How does an antibody grip a surface where oily side chains lie among charged and polar ones? It has to cover the former without cutting the latter off from water or a partner. That is the problem at this site on gluconokinase from Micrococcales, and our binder is an antibody Fv.

Target: MSATAGRIVVMGVSGSGKSTVAALLAQRLGVPFAEGDEFHSPASRAKMASAVPLTDQDRAPWLASLRDWAAAQPAGCVVSCSALRRSYRDVLRAAGPDVVFLQIDVPAETLRARMDAREGHYMPTALLISQLATLEPLGDDEAGRRLDGSADVDDVVGAALDAVAAPDVVAATALG

Starting design: VH: EVQLQESGPSLVKPSQTLSLTCSVTGDSVTFGSWSWIRKFPGNKLEYMGYINDYGYTLYHPSLKSRISITRDTSKNQYYLQLNSVTTEDTATYYCARIGLAYWGQGTSVTVSS VL: DIVLTQSPATLSVTPGDSVSLSCRASQSVDVMLHWYQQKSHESPRLLIKYAWQLESGIPSRFSGSGSGTDFTLSINSVETEDFGMYFCQQKQDGPYTFGGGTKLEIK

Co-folded model of the target and the binder:
């Protein structure tokens, strides 16, 4: 019998609240949390230090490092990662058969209002538009669930807990 | 192994601009958020701000009118510029990264005439 | 700004004692709170992240607990290398802020 919580990836665009939801979920499950967008890659990086512009391909080494970290957690874990493309999720899914994704959905206007309300802060509209255009929503064949990120954080965490206990999410991990 | 090192003047006159450099090895300033923190006499720490991987900056509101954080990815460096300094800006300045797990050694800056 | 109030300001102990340091936030920071140690003439050192998660390489005598507004750093059986300053820091909302610190000193 395993008491593991699984390997849970909380995903979404910047401003969706994914890191706060992921940290609280990890606390509730009693498992480690990693903030994927701040996750440190291995040190052999002369190419990256030469200021080559970021592309989607440049993110693959970061995703691989996060995958390896998640795989090494015997009791399970929660990670936050934008994971906007399915190919990114495929890398993370290789951490184990129990990987599930929780997509935090927030309408664009709500994201803009959240960012404007943080006095003295500005996020370029172009960045938000780019992230929303990049987002490939969680597919029906991917283990996980889409959650309403416009709800209060405690409600989103509750929905996250319900989702990871649900038979359709658990059935996907059992196929592994 | 990630290392950060601050460099710049140890003495600056009031009304001048303080300019500091953080040189980074073992990681790229292109990724993640790169921060400046200062410690005042009396051990009070202040988070001054950061620059993220998109070039977006976040500054402490009390500093917003006179602070600038920039980076040069070709040199793998990022910078602090603090305009119109006063004696109240006397502090030890640190650069830091990744949930503040990596800190530079700190550089003491005195603002006096 | 979210104000972090640390207590006590100074804690004098003998090696081998167990201690608890308090950090109280003026509003909820959920679990987005970190603990740092700073010894004389050194840079701050991350001990605990996300209220409870021990940083790699930190001795297991350190532990953290709490959520929302009330947080505790515990040191079980203080060792001589543990004396110094301890700071909490919140990352829930900008501007990110530090507490005023607790000095742990030899009795």
């Amino acid at each position: 019998m395993s008491a593991t919580a699984g390997r849970i990836v909380v995903m979404g665009v910047s401003g969706s609240g994914k890191s706060t939801v992921a940290a609280l979920l990890a606390q509730r499950l009693g498992v480690p949390f990693a903030e994927g967008d701040e996750f440190h890659s291995p040190a052999s990086r002369a190419k990256m230090a030469s200021a080559v512009p970021l592309t989607d391909q440049d993110r693959a080494p970061w995703l691989a490092s996060l995958r390896d970290w998640a795989a090494a957690q015997p009791a399970g874990c929660v990670v936050s990662c934008s994971a906007l493309r399915r190919s990114y999720r495929d890398v993370l899914r290789a951490a184990g058969p129990d990987v599930v994704f929780l997509q935090i959905d927030v309408p664009a206007e709500t994201l803009r209002a959240r960012m404007d309300a943080r006095e003295g802060h500005y996020m370029p509209t172009a960045l938000l538009i780019s992230q929303l255009a990049t987002l490939e929503p969680l597919g029906d064949d991917e283990a996980g669930r889409r959650l309403d990120g416009s709800a209060d954080v405690d409600d989103v965490v509750g929905a996250a807990l319900d989702a990871v206990a649900a038979p359709d999410v658990v059935a996907a991990t059992a196929l592994g | 192994e990630v290392q950060l090192q601050e460099s710049g003047p140890s003495l600056v006159k009031p009304s001048q601009t303080l300019s500091l450099t953080c040189s980074v090895t073992g990681d790229s300033v292109t990724f993640g958020s790169w921060s400046w923190i200062r410690k005042f006499p009396g051990n009070k720490l202040e988070y001054m701000g950061y620059i993220n991987d998109y070039g977006y900056t976040l500054y402490h509101p009390s500093l917003k009118s006179r602070i600038s954080i920039t980076r040069d990815t070709s040199k793998n460096q990022y910078y602090l510029q603090l305009n119109s300094v006063t004696t109240e800006d006397t502090a030890t300045y640190y650069c830091a990264r990744i949930g503040l797990a990596y800190w530079g050694q700190g550089t003491s800056v005195t603002v006096s005439s | 700004d979210i104000v972090l109030t640390q207590s006590p300001a100074t804690l004098s102990v003998t090696p081998g004692d167990s201690v608890s340091l308090s950090c109280r936030a003026s509003q909820s920071v959920d679990v987005m709170l970190h603990w740092y140690q700073q010894k004389s003439h050194e840079s701050p050192r991350l001990l605990i992240k996300y209220a409870w998660q021990l940083e790699s390489g930190i001795p297991s005598r350190f532990s953290g607990s709490g959520s929302g507004t009330d947080f505790t750093l515990s040191i079980n059986s203080v060792e001589t290398e543990d004396f110094g300053m301890y700071f909490c820091q919140q990352k829930q909302d900008g501007p990110y802020t530090f507490g005023g610190g607790t000095k742990l000193e030899i009795k």

Every structure and outcome here is a computed prediction, untested by experiment. H: and L: mark the antibody's heavy and light chains, each numbered sequentially; unprefixed residues belong to the target. Each variant is built on, and compared with, the best design so far.

## Variant 1

Q: Is H:I98D worth pursuing for binding?

A: No, it is predicted to bind worse. H:Ile98 in CDR-H3 rests against His40, whereas the variant cannot be placed reliably. Aspartate probably trades a nonpolar contact for a charge that is costly to bury. We keep isoleucine.

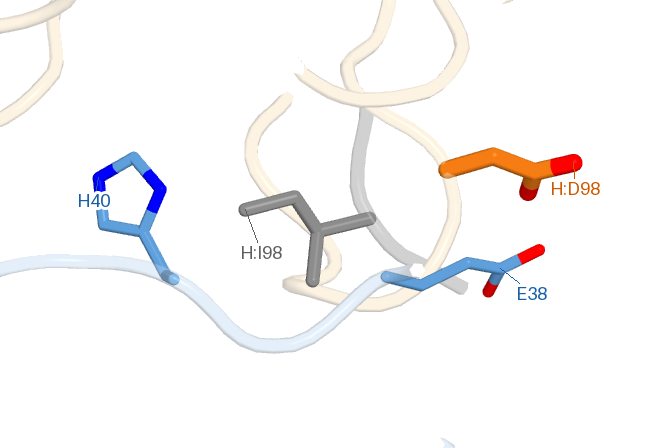
H:I98D overlaid on the earlier pose near Glu38 and His40, with the old side chain gray, the new orange and the target blue. Here and below, any dashes link polar atoms that lie close in one sampled model; the text follows the consensus of the predictions, so the two can differ.

## Variant 2

Q: Should H:Y56R go into the affinity-maturation round?

A: No; it seems to undermine predicted binding. H:Tyr56 in CDR-H2 lies against Pro124, and with arginine the pose becomes uncertain. A flexible, charged chain may cover proline less well than a flat ring, so tyrosine stays.

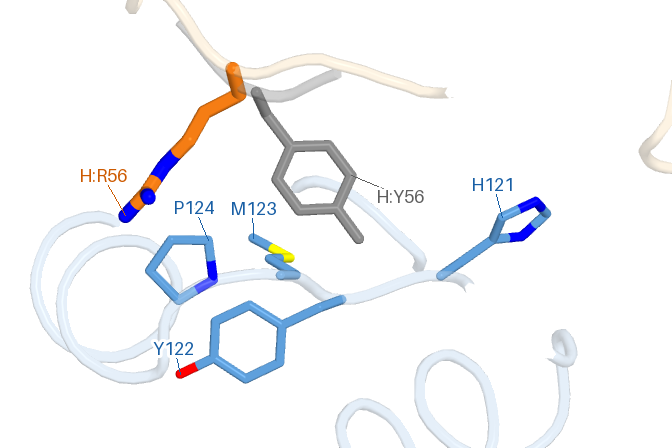
H:Y56R overlaid on the earlier pose near Tyr122 and Pro124.

## Variant 3

Q: Does L:V31P strengthen or weaken the complex?

A: It weakens the modelled complex and is dropped. L:Val31 in CDR-L1 meets Ala23 and Leu24 on a target helix. Proline is also nonpolar, yet yields no dependable pose, perhaps because its ring constrains the loop's backbone.

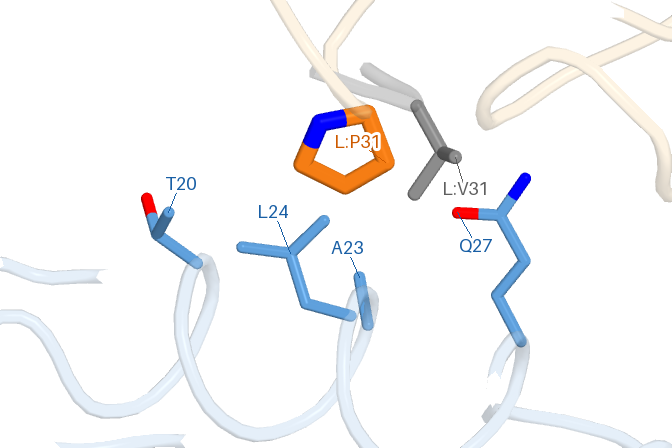
L:V31P beside Ala23 and Leu24.

## Variant 4

Q: If H:D27S were the only change, would binding remain the same?

A: No, it is expected to decrease. H:Asp27 in CDR-H1 touches and hydrogen-bonds to His40; with serine, the placement is unclear. The shorter, neutral side chain may complement histidine less well. Aspartate remains.

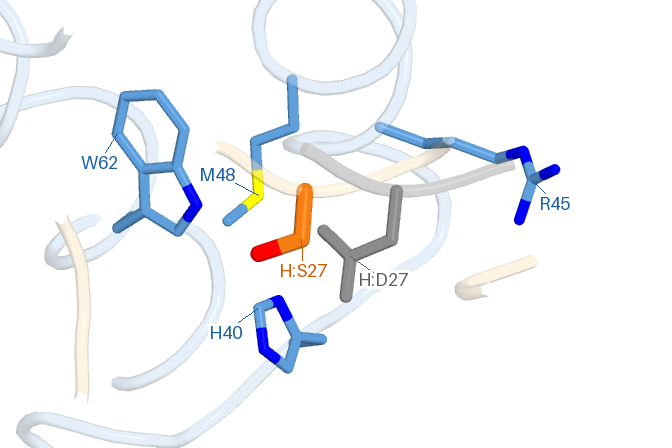
H:D27S near His40 and Met48.

## Variant 5

Q: Is L:Q92E worth pursuing?

A: Yes, it is predicted to bind better, and we carry it forward. L:Gln92 in CDR-L3 only grazes Thr20. Glutamate hydrogen-bonds to it, plausibly because carboxylate is a stronger acceptor, and its backbone bonds to Arg118. Elsewhere, H:Arg97 bonds to the Asp37 backbone and H:Leu100 meets Glu38.

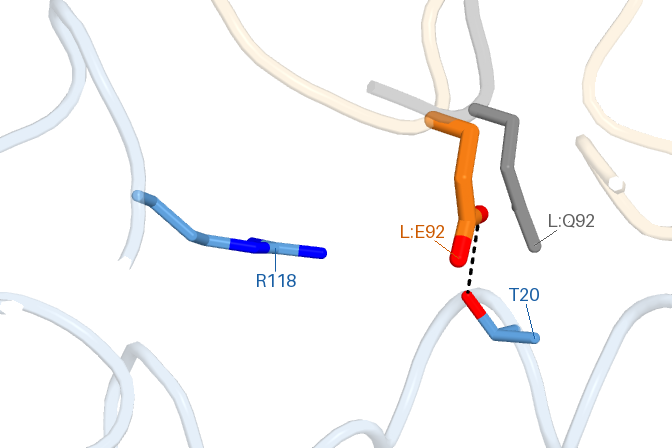
L:Q92E with Thr20 and Arg118.

## Variant 6

Q: Should H:D27Q/H:Y56W go into affinity maturation?

A: No; the pair seems to undermine predicted binding severely and is discarded. Aspartate was bonded to His40, and tyrosine covered Pro124 and Leu127. The variant has no trustworthy pose. Lost charge or added bulk could be responsible, but we cannot separate them.

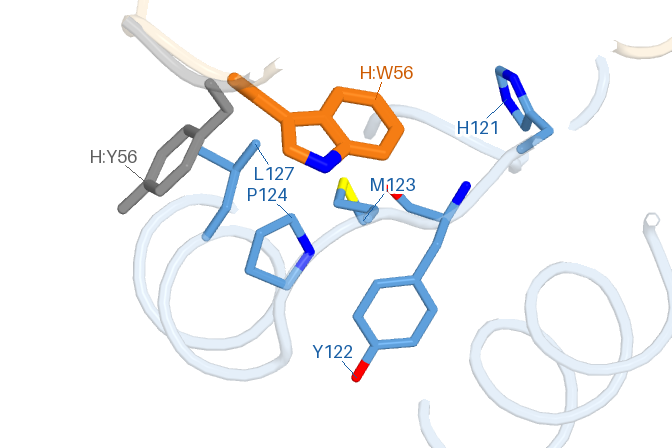
H:Y56W overlaid on the earlier pose near Pro124 and Leu127.

## Variant 7

Q: Does H:G32Q strengthen or weaken the complex?

A: It greatly weakens the computed complex. H:Gly32 in CDR-H1 just brushes Asp37, and glutamine leaves the docking unresolved. There may be no room for a side chain, or the loop may need glycine's flexibility. We retain glycine.

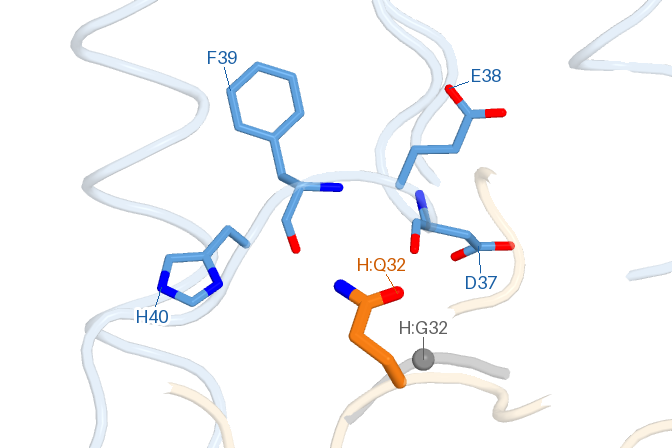
H:G32Q overlaid on the earlier pose near Asp37 and Glu38.

## Variant 8

Q: With H:S28F/H:T30G as the only changes, would binding remain the same?

A: No, it is expected to increase, so both CDR-H1 mutations are adopted. Serine skimmed Ala43 and Ser44, while phenylalanine settles against Leu54. Threonine touched Met48, while glycine hardly reaches Leu54. New hydrophobic contact may help, though neither mutation is tested alone. H:Asp27 loses its hydrogen bond to His40, so that bond appears dispensable.

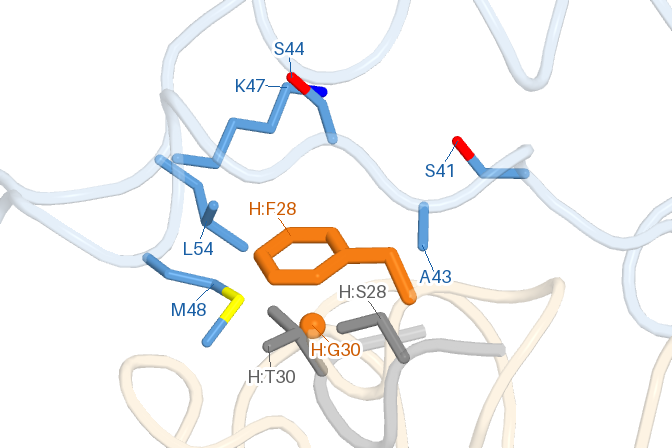
H:S28F/H:T30G near Ser44, Met48 and Leu54.

## Variant 9

Q: Is H:L58F/L:Y50M worth pursuing?

A: No, it is predicted to bind far worse and is rejected. H:Leu58 in CDR-H2 only skirted His121 and Tyr122, while L:Tyr50 in CDR-L2 leaned on Phe33 and hydrogen-bonded to Glu35 and Glu38. No reliable pose remains. Methionine lacks tyrosine's ring and hydroxyl, but the added phenylalanine could also be at fault.

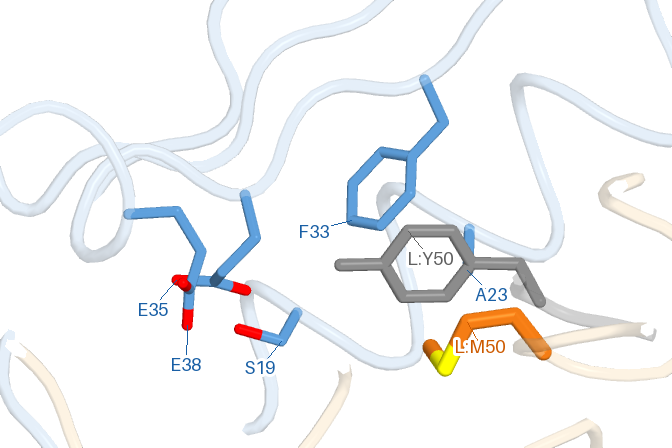
L:Y50M near Phe33, Glu35 and Glu38.

## Variant 10

Q: Should L:D30Y go into affinity maturation?

A: Yes; it seems to boost predicted binding, and joins the design. In CDR-L1, aspartate touched Thr20 and Leu24. Tyrosine keeps both contacts and reaches Val153. An aromatic ring probably suits this largely nonpolar patch better than a charge does.

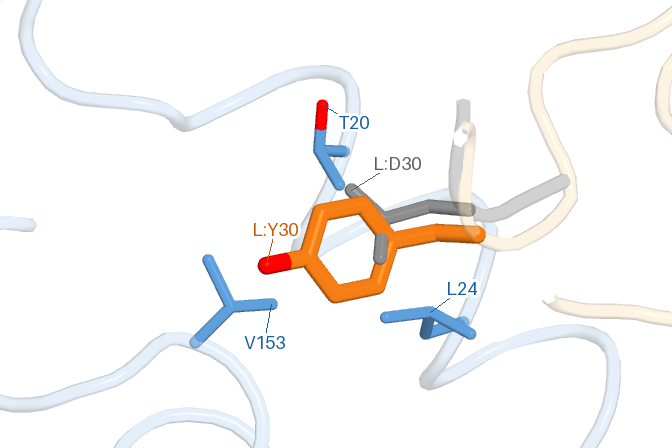
L:D30Y with Thr20, Leu24 and Val153.

## Variant 11

Q: Does L:W52F strengthen or weaken the complex?

A: Neither, according to the prediction. Tryptophan in CDR-L2 lies along Gln27, and phenylalanine touches both Gln27 and Ala26. Either ring apparently covers this stretch of helix adequately. Without a gain, tryptophan stays.

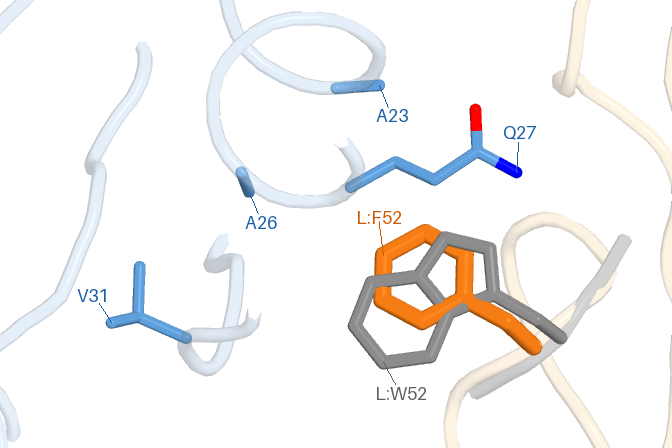
L:W52F beside Ala26 and Gln27.

## Variant 12

Q: If H:F28L were the only change, would binding remain the same?

A: Yes, it is expected to stay about level. Phenylalanine here contacts Met48 and Leu54; leucine contacts Met48 and Ala43, and H:Arg97 gains a bond to the Glu38 backbone. Hydrophobic character may matter more than aromaticity. We keep phenylalanine.

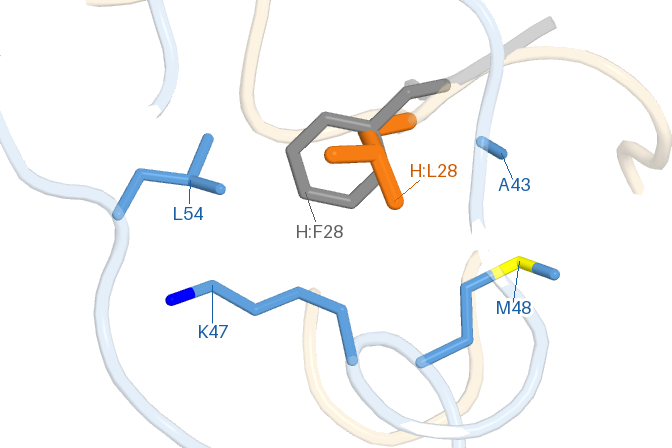
H:F28L among Ala43, Met48 and Leu54.

## Variant 13

Q: Is H:S33D/L:D93G worth pursuing?

A: Not for binding, which is predicted to be about unchanged, so neither mutation is kept. Position H:33 in CDR-H1 makes no lasting contact as serine or aspartate. In CDR-L3, glycine replaces a salt bridge to Arg118 with a glancing touch. That bridge may contribute little, unless the other mutation compensates.

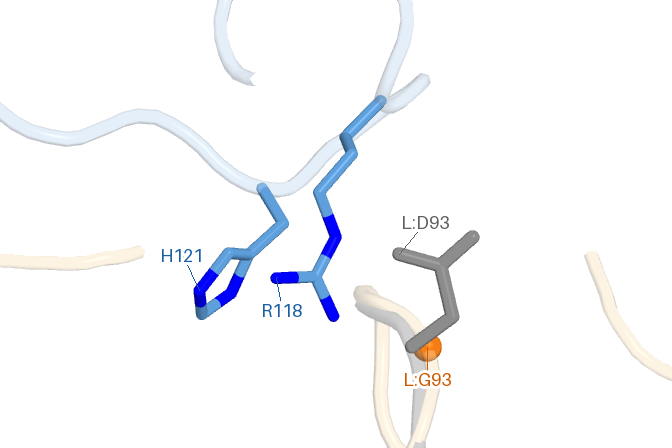
L:D93G near Arg118 and His121.

## Variant 14

Q: Should L:V31A go into affinity maturation?

A: Yes; it seems to boost predicted binding and is carried forward. Alanine preserves valine's contacts with Ala23 and Leu24. L:Trp52 gains contact with the target's Gly30 and Val31, and L:Gln53 with Pro32, while H:Leu58 loses His121. A smaller side chain may let the light chain sit closer, without proline's backbone constraint.

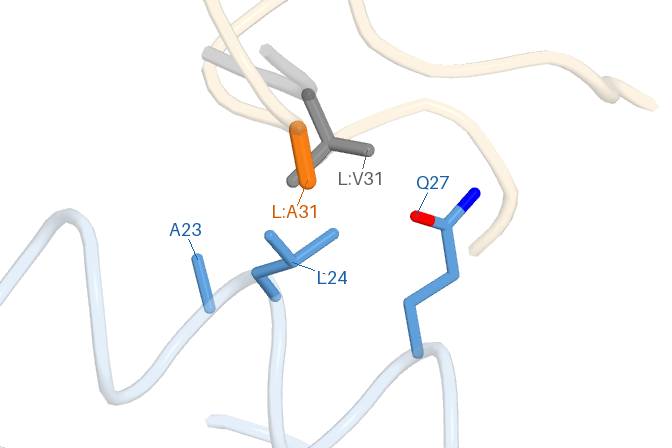
L:V31A beside Ala23 and Leu24.

## Variant 15

Q: Does H:F31Y strengthen or weaken the complex?

A: Neither; modelled binding is about the same, so phenylalanine stays in CDR-H1. It rests on Trp62. Tyrosine does too, adding Leu54, Arg59 and a hydrogen bond to the Thr55 backbone, while H:Arg97 bonds to His40. However, the H:Asp53 salt bridge to Arg59 disappears, as do the bonds from L:Tyr50 and L:Lys91 to Glu35. Gains and losses plausibly cancel.

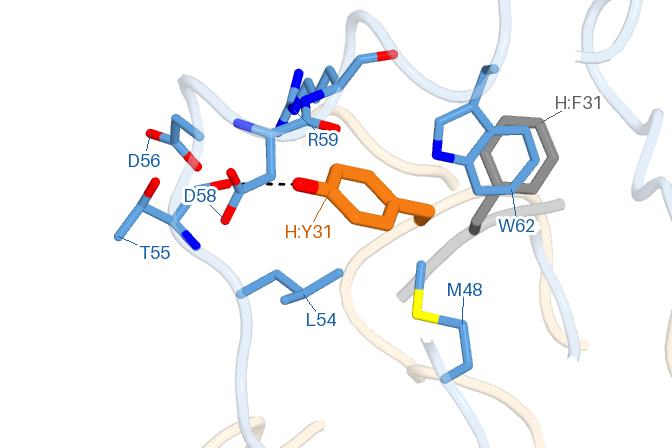
H:F31Y near Leu54, Thr55, Arg59 and Trp62.

## Variant 16

Q: If L:Q53N were the only change, would binding remain the same?

A: No, it is expected to fall sharply. L:Gln53 in CDR-L2 lies against Pro32 and hydrogen-bonds to the Phe33 backbone. Asparagine gives no convincing pose; one carbon shorter, its amide may fail to reach. Glutamine stays.

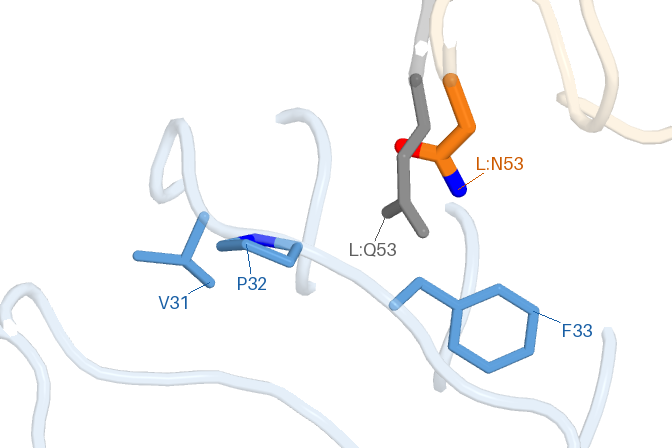
L:Q53N near Pro32 and Phe33.

## What the target wants

The best design overall carries H:S28F/H:T30G/L:D30Y/L:V31A/L:Q92E. It is predicted to bind far better than the start, with a confidently modelled interface.

Final design: VH: EVQLQESGPSLVKPSQTLSLTCSVTGDFVGFGSWSWIRKFPGNKLEYMGYINDYGYTLYHPSLKSRISITRDTSKNQYYLQLNSVTTEDTATYYCARIGLAYWGQGTSVTVSS VL: DIVLTQSPATLSVTPGDSVSLSCRASQSVYAMLHWYQQKSHESPRLLIKYAWQLESGIPSRFSGSGSGTDFTLSINSVETEDFGMYFCQQKEDGPYTFGGGTKLEIK

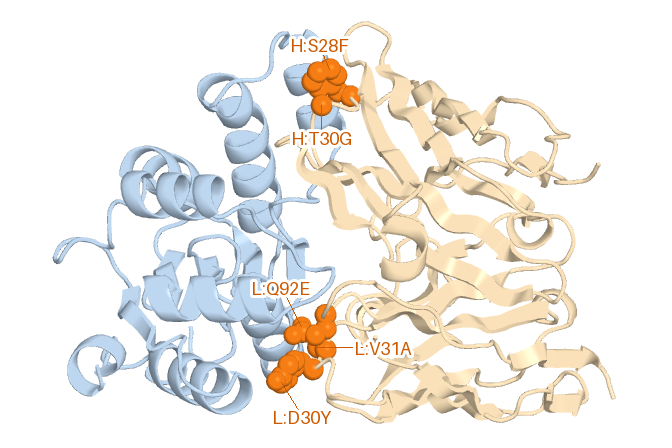
The final complex, with the target pale blue, the binder pale orange and changed side chains as orange spheres.

Around the Thr20–Gln27 helix, the predictions favor tyrosine at L:30 reaching Val153, a small alanine at L:31, an aromatic ring at L:52 and glutamate at L:92 to bond with Thr20. Nearby, they favor a full-length glutamine at L:53 for the Phe33 backbone. L:Tyr50 and L:Lys91 supply polar partners for Glu35, though neither is tested alone.

On the heavy chain, they favor phenylalanine or leucine at H:28 against Met48, alongside glycine at H:30, an aromatic at H:31 against Trp62, and tyrosine at H:56 over Pro124. Aspartate at H:27, glycine at H:32 and isoleucine at H:98 are best left in place.

The predictions discourage charge at the nonpolar contacts of H:56 and H:98, bulk at H:32, proline at L:31 and shortening L:53. Extra contacts at one position need not improve predicted binding when others are lost elsewhere.